# A minibinder for a lipoyl-binding domain

Our target is a lipoyl-binding domain-containing protein from an Acidobacteriota bacterium, and the sequence we use may cover just one of its domains.

Target sequence: MRVAVGAGEYAVTLTDTKHLRGARIAAGEHGGRAQVVAPMPGKVVRVLVERGQAVESGAGVVVVEAMKMQNELKSPKAGTVVELRVEPGATVNAGEVLAVIE

We begin with this 82-residue minibinder: SFFAEMFRVQMEAMREIYDAFNRGRDDEARRIGRRYERLMRSRGYYFNMDFEFEEDELTVDVEYSDPSGENRYYNTFRIRRD

Computed backbone of the complex, before any changes:
């Protein structure tokens, strides 16, 4: 569950973390997806990556401005940007998936 | 849910931090961060907020783990003075 309240999709998928976490972390990505999710409503002010780009864990992906602060959303894992759903200027809602990393 | 609670805590913390920082109360902003760290630690979470102050900008790096402690999550907030 990762949507309505902006549940932590700026990280790994929630449902399988306890039985696969060690394996994914130790062996790299388990082939699943990590989503970069807006935690609150806002406007995209920068996109720091392109579709197809390789990123490391913790790499900045999208900067969203809300409540007069900029929130840099980061990749929760190393992988490739397989989806990028926003451009600078886009308005986003809490829980909206902005990018997918595999 | 874990992630919904984490978003809410971060939003609450950043609102208080923003207000203090915008009023020039950098020490208070840092104390607010330490308070939220202690609160979340008392609930068993790994939760850190690192502050970097510049002349007109504050960067807050948030790092936390899920309840198992096996996964690490990151978020960065940048605030500018009005």
């Amino acid at each position: 569950m990762r949507v309505a309240v902006g549940a932590g999709e700026y990280a790994v998928t929630l449902t399988d973390t306890k039985h696969l976490r060690g394996a994914r972390i130790a062996a790299g990505e388990h082939g699943g997806r990590a989503q970069v999710v807006a935690p609150m409503p806002g406007k995209v002010v920068r996109v720091l990556v392109e579709r197809g780009q390789a990123v490391e864990s913790g790499a900045g992906v999208v900067v969203v401005e809300a409540m007069k602060m900029q929130n840099e959303l980061k990749s929760p894992k190393a992988g490739t940007v397989v989806e990028l759903r926003v451009e600078p200027g886009a308005t986003v809602n809490a829980g909206e998936v902005l990018a997918v990393i595999e | 849910s874990f992630f919904a609670e984490m978003f809410r805590v971060q939003m609450e913390a950043m609102r208080e931090i923003y207000d203090a920082f915008n009023r020039g109360r950098d020490d208070e902003a840092r104390r607010i961060g330490r308070r939220y760290e202690r609160l979340m630690r008392s609930r068993g979470y790994y939760f850190n907020m690192d502050f970097e102050f510049e002349e007109d900008e504050l960067t807050v790096d948030v790092e936390y783990s899920d309840p198992s402690g096996e996964n690490r999550y990151y978020n960065t907030f940048r605030i500018r003075r009005d």

The site is an exposed strand of the target, running from Met69 to Lys74, and the largely hydrophobic surface beside it. The binder's third strand pairs with that strand, while its first helix lies across the target's Pro39, Met40, Lys68 and Met69. Every structure and every effect on binding that we discuss comes from computation, with no measurement behind it. Each variant is built on, and compared with, the best design so far, which we call the template.

## The first helix

Let's start near the binder's N-terminus with F3Y. Computed binding stays about level. Phe3 rests against the target's Leu14, but the binder shifts and the tyrosine settles on the target's Val37 instead. One nonpolar contact replaces another, and we keep the template.

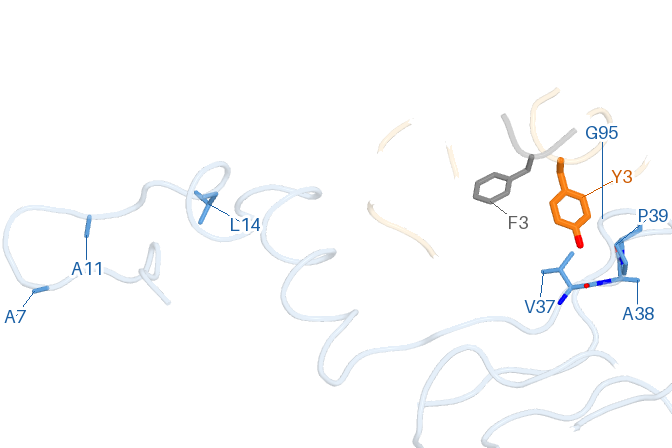
F3Y with target residues including Leu14 and Val37; in the close-ups, the old side chain is gray, the new one orange and the target's residues blue. In every panel, a dashed line is a polar contact in that particular model; the text counts only contacts that most of the models share.

At the same position, F3N also ties by the score. The binder moves, and the small, polar asparagine finds no lasting partner. Apparently an aromatic ring on the target's Leu14 is dispensable.

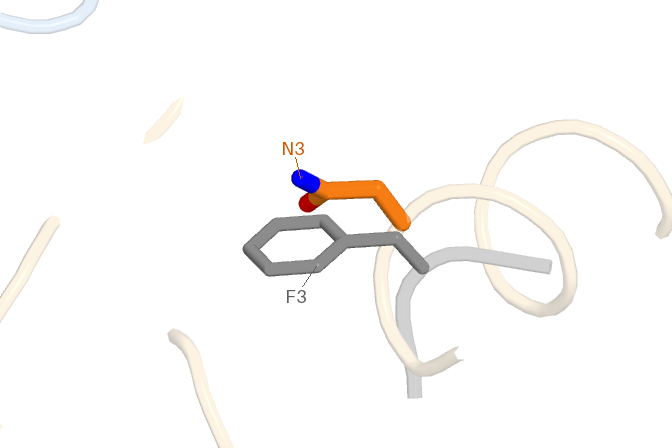
F3N, with the old binder laid onto the new pose and no target residue near enough to draw.

Now we combine Y18W in the helix with N71D in the third strand, and get a poorer predicted binder. In the template, Tyr18 leans on the target's Lys68, while the binder's Asn71 has no regular partner. The variant cannot be placed reliably on the target, so we cannot tell whether the bulkier ring or the added negative charge is responsible.

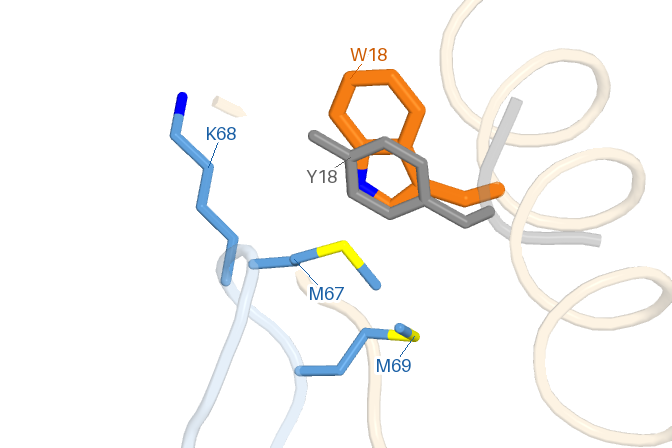
Y18W with the target's Met67, Lys68 and Met69.

## The paired strand

T76N, in the middle of the binder's third strand, is disfavored by the calculation. Thr76 pairs backbone to backbone with the target's Glu72 and also hydrogen-bonds to the target's Asn71 and Lys74. With asparagine, the binding mode becomes uncertain. Threonine's branched side chain suits an extended strand, so the substitution may loosen the pairing.

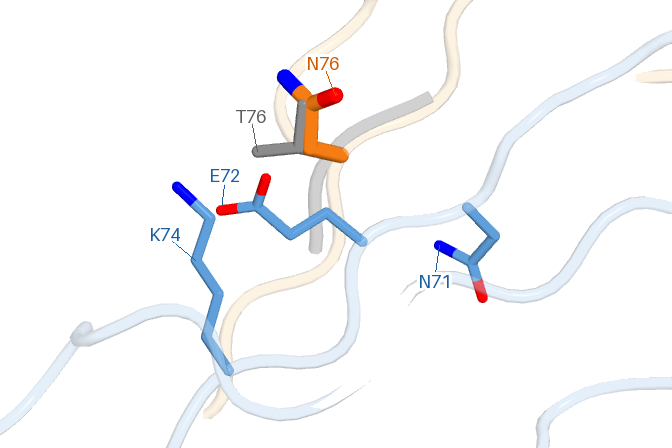
T76N with the target's Asn71, Glu72 and Lys74.

What about T76H? Computed binding goes down, again without a dependable model of the complex. Histidine and asparagine can both form hydrogen bonds, so polarity alone seems insufficient. Threonine's compact, branched shape may be what counts.

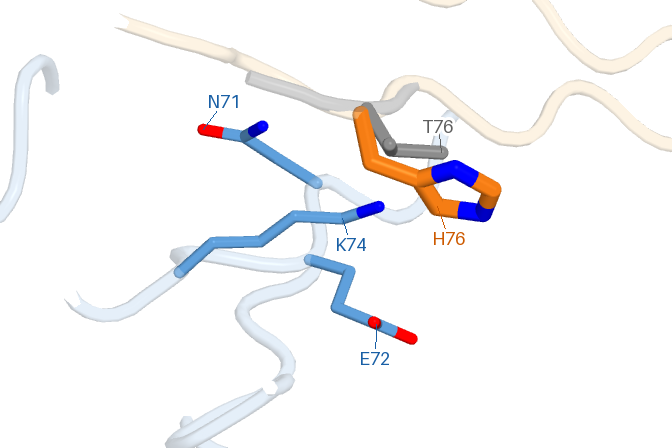
T76H laid onto the earlier design's pose, with the target's Asn71, Glu72 and Lys74.

The next variant joins D61P in the second strand with Y74N in the third, and the calculation has no real preference. The binder's Asp61 only grazes the target's Lys74, and proline gives up that contact. Asn74 merely brushes the same lysine, where Tyr74 lies against it. As the binder shifts, its Thr76 loses the hydrogen bonds to the target's Asn71 and Lys74, while its Met11 gains contact with the target's Met67. These changes may offset each other, and the template stands.

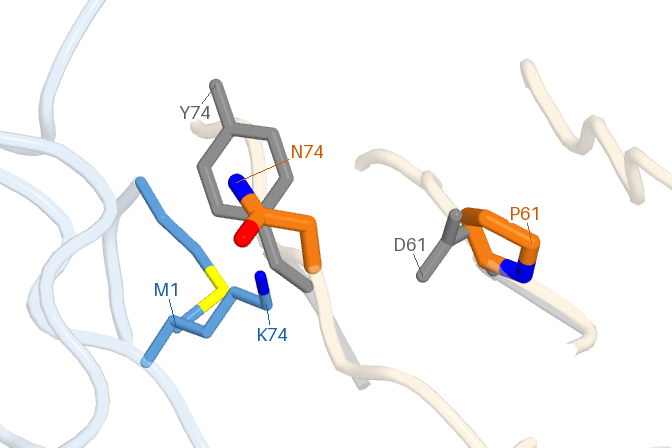
Y74N and D61P, with the old binder laid onto the new pose, and the target's Met1 and Lys74.

N75R is inferior by the score. The binder's Asn75 hydrogen-bonds to the target's Asn71, and with arginine no convincing arrangement emerges. A long, charged side chain may be hard to fit where a short amide serves.

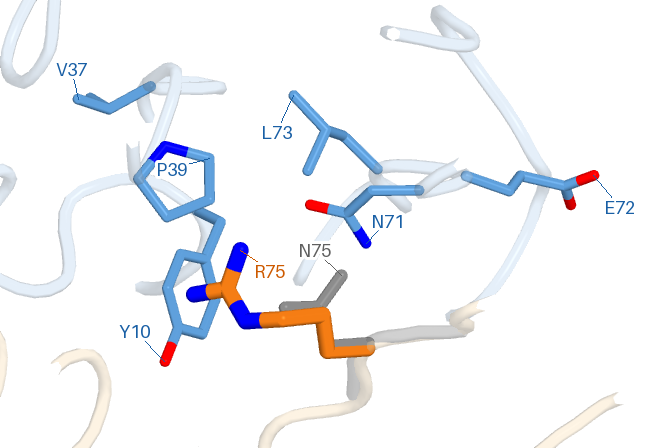
N75R laid onto the earlier design's pose, with target residues including Val37, Asn71 and Leu73.

## Where helix and strand meet the target

F3Y returns, together with Y73L in the third strand, and the pair makes a poorer predicted binder. No reliable pose is found. Since F3Y alone is neutral, suspicion falls on Y73L or on the combination. The binder's Tyr73 has no consistent target contact in the template, so the contacts leave this result unexplained.

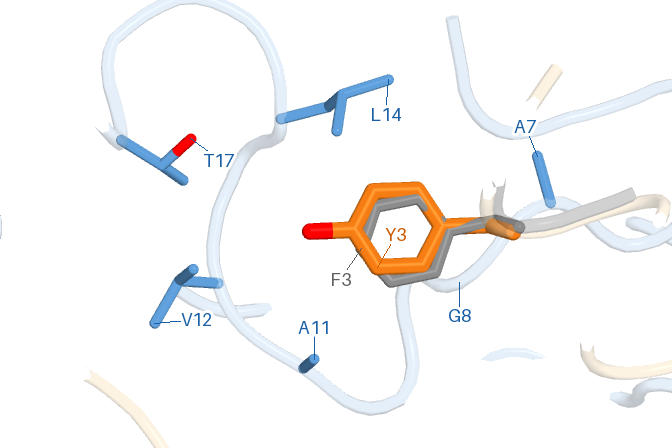
F3Y laid onto the earlier design's pose, with target residues including Ala11, Val12 and Leu14.

With R15V in the helix and N75F in the strand, computed binding falls. In the template, Arg15 just reaches the target's Met67, and Asn75 bonds to the target's Asn71. Phenylalanine cannot make that hydrogen bond, and valine is poorly suited to helices. Either could matter, and the variant's placement is too uncertain to tell us which.

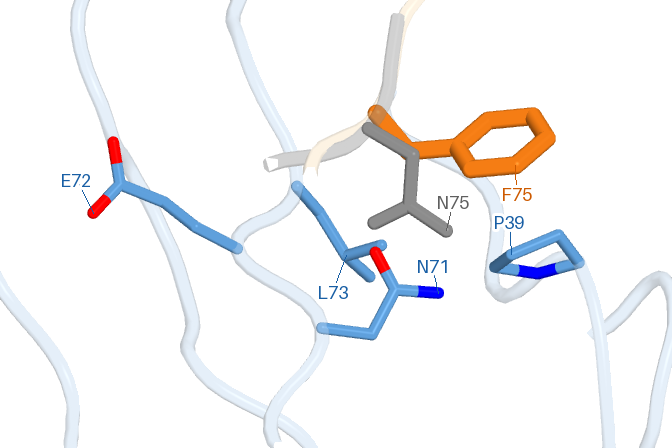
N75F with the target's Pro39, Asn71, Glu72 and Leu73.

E70L, in the loop before the third strand, leaves computed binding essentially unchanged. The binder's Glu70 makes only glancing contact with the target's Ile25. After a shift in pose, leucine has no stable partner, so the extra hydrophobic surface seems to go unused.

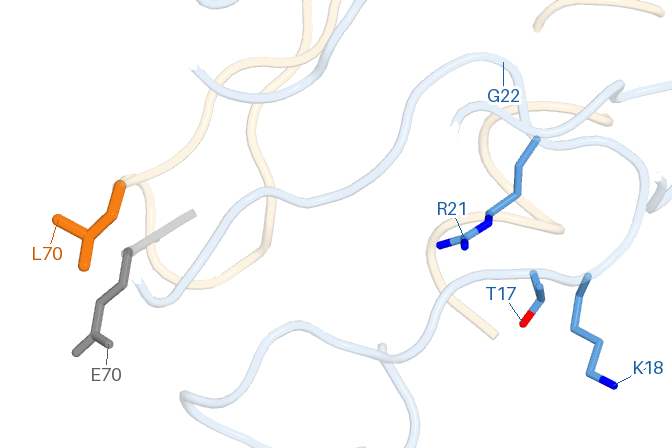
E70L with the target's Thr17, Lys18, Arg21 and Gly22.

Back in the helix, F3R is favored by the calculation, and it becomes our template. The contact with the target's Leu14 disappears, the binder moves, and Arg3 has no persistent partner. These contacts don't account for the gain. Simply removing the ring is unlikely to be the reason, because F3N does that without benefit; arginine's length or charge may contribute.

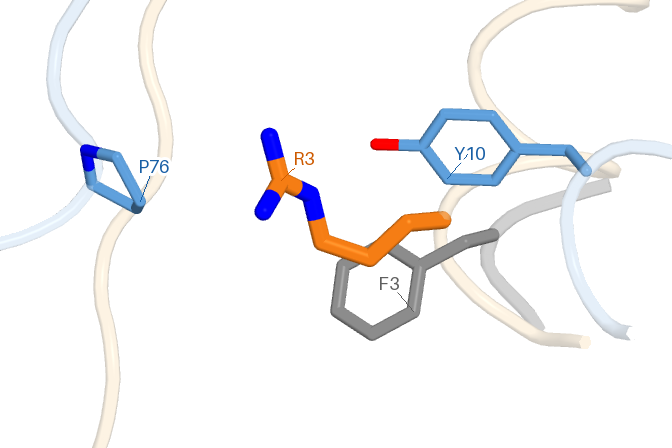
F3R, with the old binder laid onto the new pose, and the target's Tyr10 and Pro76.

On this template we try N75S, and computed binding drops sharply. The complex can no longer be modelled with confidence. Serine is polar, but it may be too short to reproduce the hydrogen bond from the binder's Asn75 to the target's Asn71. Taken with the arginine result, this suggests a need for both the reach and the chemistry of asparagine.

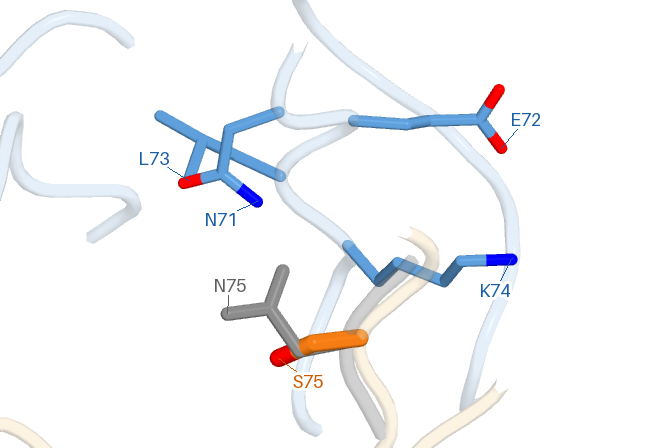
N75S laid onto the earlier design's pose, with the target's Asn71, Glu72, Leu73 and Lys74.

## The periphery and the strand's core

N48E, in the binder's first strand, is on a par with the template by the score. The pose moves, but neither asparagine nor glutamate holds on to the target. The charge seems to be tolerated, and the template stays.

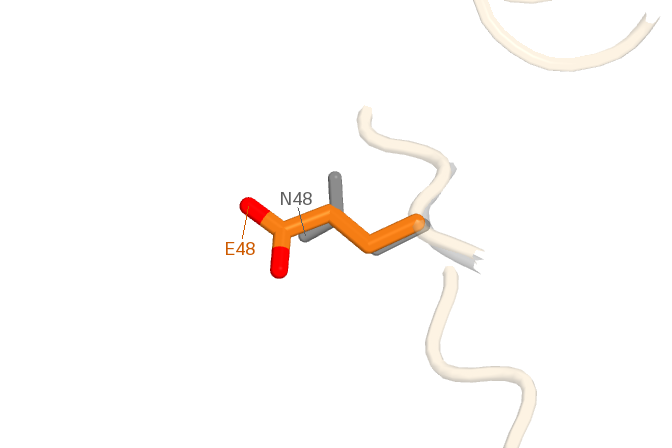
N48E, with the old binder laid onto the new pose and no target residue close enough to show.

A4I, early in the helix, gives a poorer predicted binder. Neither residue makes sustained contact with the target, so we have no direct explanation. The pose does shift, and the larger, branched isoleucine may suit the helix less well than alanine.

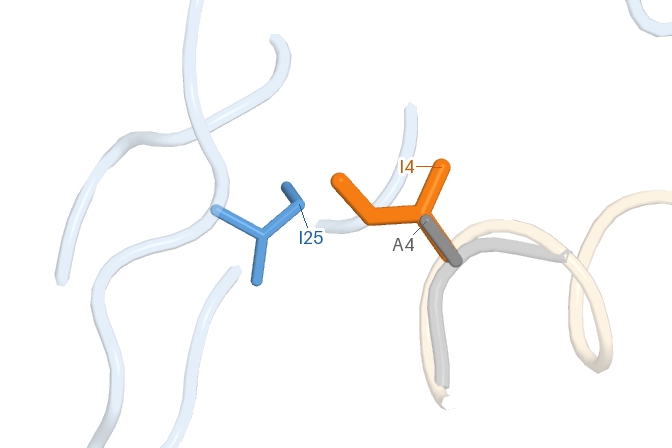
A4I, with the old binder laid onto the new pose, and the target's Ile25.

Next come N75S and I79A together, both in the third strand, and the calculation strongly disfavors them. Ser75 only skims the target's Asn71 and Glu72, without the hydrogen bond that asparagine makes. Ala79 still touches the target's Met69, as isoleucine does. In the shifted complex, the binder's Tyr18 also reaches that methionine, but Thr76 loses its backbone hydrogen bond to the target's Asn71. N75S alone causes a large drop, so we cannot conclude much about I79A.

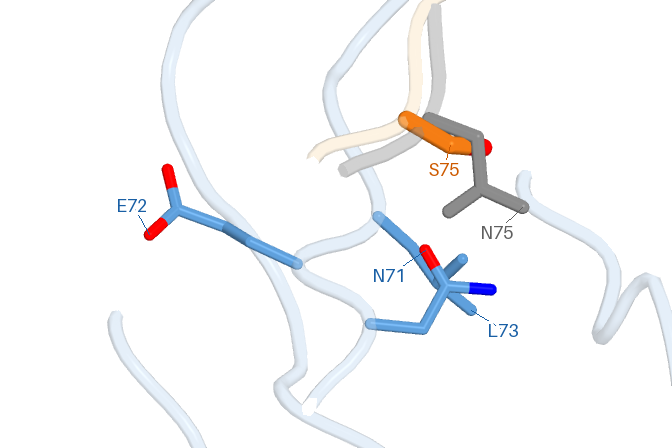
N75S, with the old binder laid onto the new pose, and the target's Asn71, Glu72 and Leu73.

## The start of the third strand

Here N48E is paired with N71Q, and the variant is superior by the score. Glu48 still has no steady contact. At the binder's position 71, where asparagine has no partner, glutamine hydrogen-bonds to the backbone of the target's Pro76 as the pose adjusts. Since N48E alone is neutral, the longer amide is the likelier contributor, although it is never tested by itself. Both substitutions enter the template.

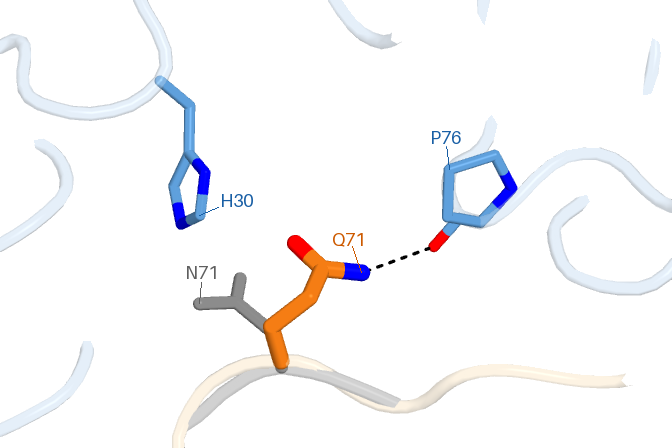
N71Q, with the old binder laid onto the new pose, and the target's His30 and Pro76.

With Y74L, computed binding goes up by a wide margin, and we carry the substitution forward. In the template, the binder's Tyr74 hydrogen-bonds to the target's Ser57 and lies against Ser57, Gly58 and Lys74. Leucine instead nestles against the target's Pro76, and its backbone pairs with that of the target's Lys74, extending the shared sheet.

The rest of the binder moves too. Its Arg3 now hydrogen-bonds to the target's Gln35, and its Phe7 gains contact with the target's Val37 and Gly95. In exchange, the binder's Gln71 and Tyr73 let go of the target's Pro76, and Thr76 loses its backbone bond to the target's Asn71. A compact hydrophobic side chain plausibly lets the strands close up while covering the proline. Size alone may not be enough, since Y74N brings no gain, though that variant includes D61P and uses an earlier template.

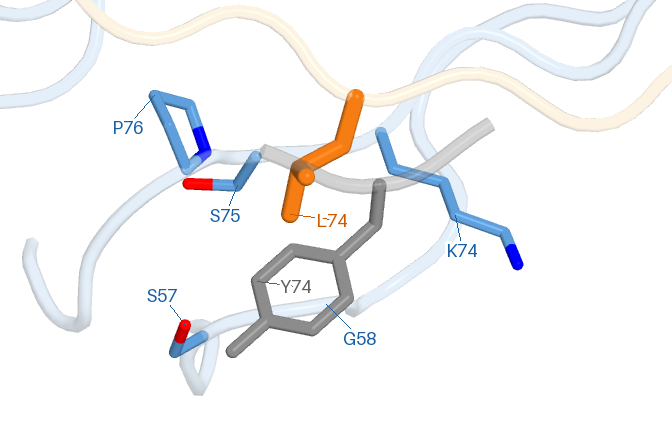
Y74L with the target's Ser57, Gly58, Lys74, Ser75 and Pro76.

## What the target asks of a binder

The best design overall carries F3R, N48E, N71Q and Y74L. It is a far better predicted binder than the starting design, and its interface is modelled with confidence.

Final sequence: SFRAEMFRVQMEAMREIYDAFNRGRDDEARRIGRRYERLMRSRGYYFEMDFEFEEDELTVDVEYSDPSGEQRYLNTFRIRRD

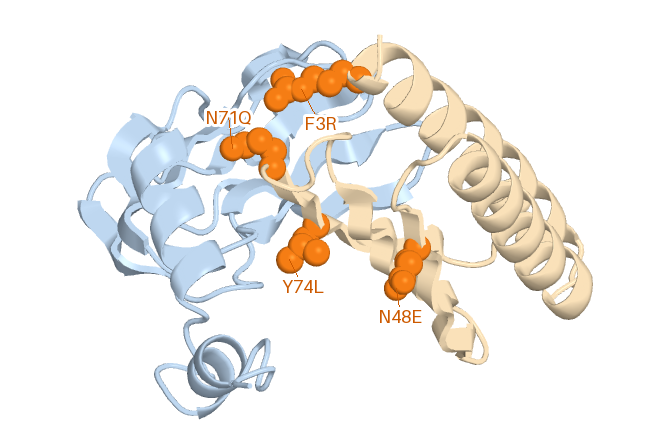
The final complex, with the target in pale blue, the binder in pale orange and the side chains that differ from the start as orange spheres.

Above all, the predictions favor a strand that pairs with the target's exposed one. The binder's Leu74, Thr76 and Arg78 make backbone hydrogen bonds with the target's Lys74, Glu72 and Gln70, respectively. Along this strand, the calculation prefers leucine at 74 against the target's Pro76, asparagine at 75 bonded to the target's Asn71, and threonine at 76. The binder's Arg78 adds a salt bridge to the target's Glu72, though no variant tests it.

Beside the strand, the modelled interface is mostly nonpolar. The binder's Phe7 and Tyr73 cover the target's Val37, with Phe7 also on Pro39. The binder's Met11, Met14, Tyr18, Phe77 and Ile79 share the target's Met40, Met67 and Met69. Most of these positions are never varied alone, so their roles are read from the structure. At the rim, arginine is favored at the binder's position 3, and probably glutamine at 71, even though its hydrogen bond does not persist.

The predictions argue against arginine or serine at 75, asparagine or histidine at 76, and isoleucine at 4. They show no benefit from adding hydrophobic side chains that find nothing on the target to rest against.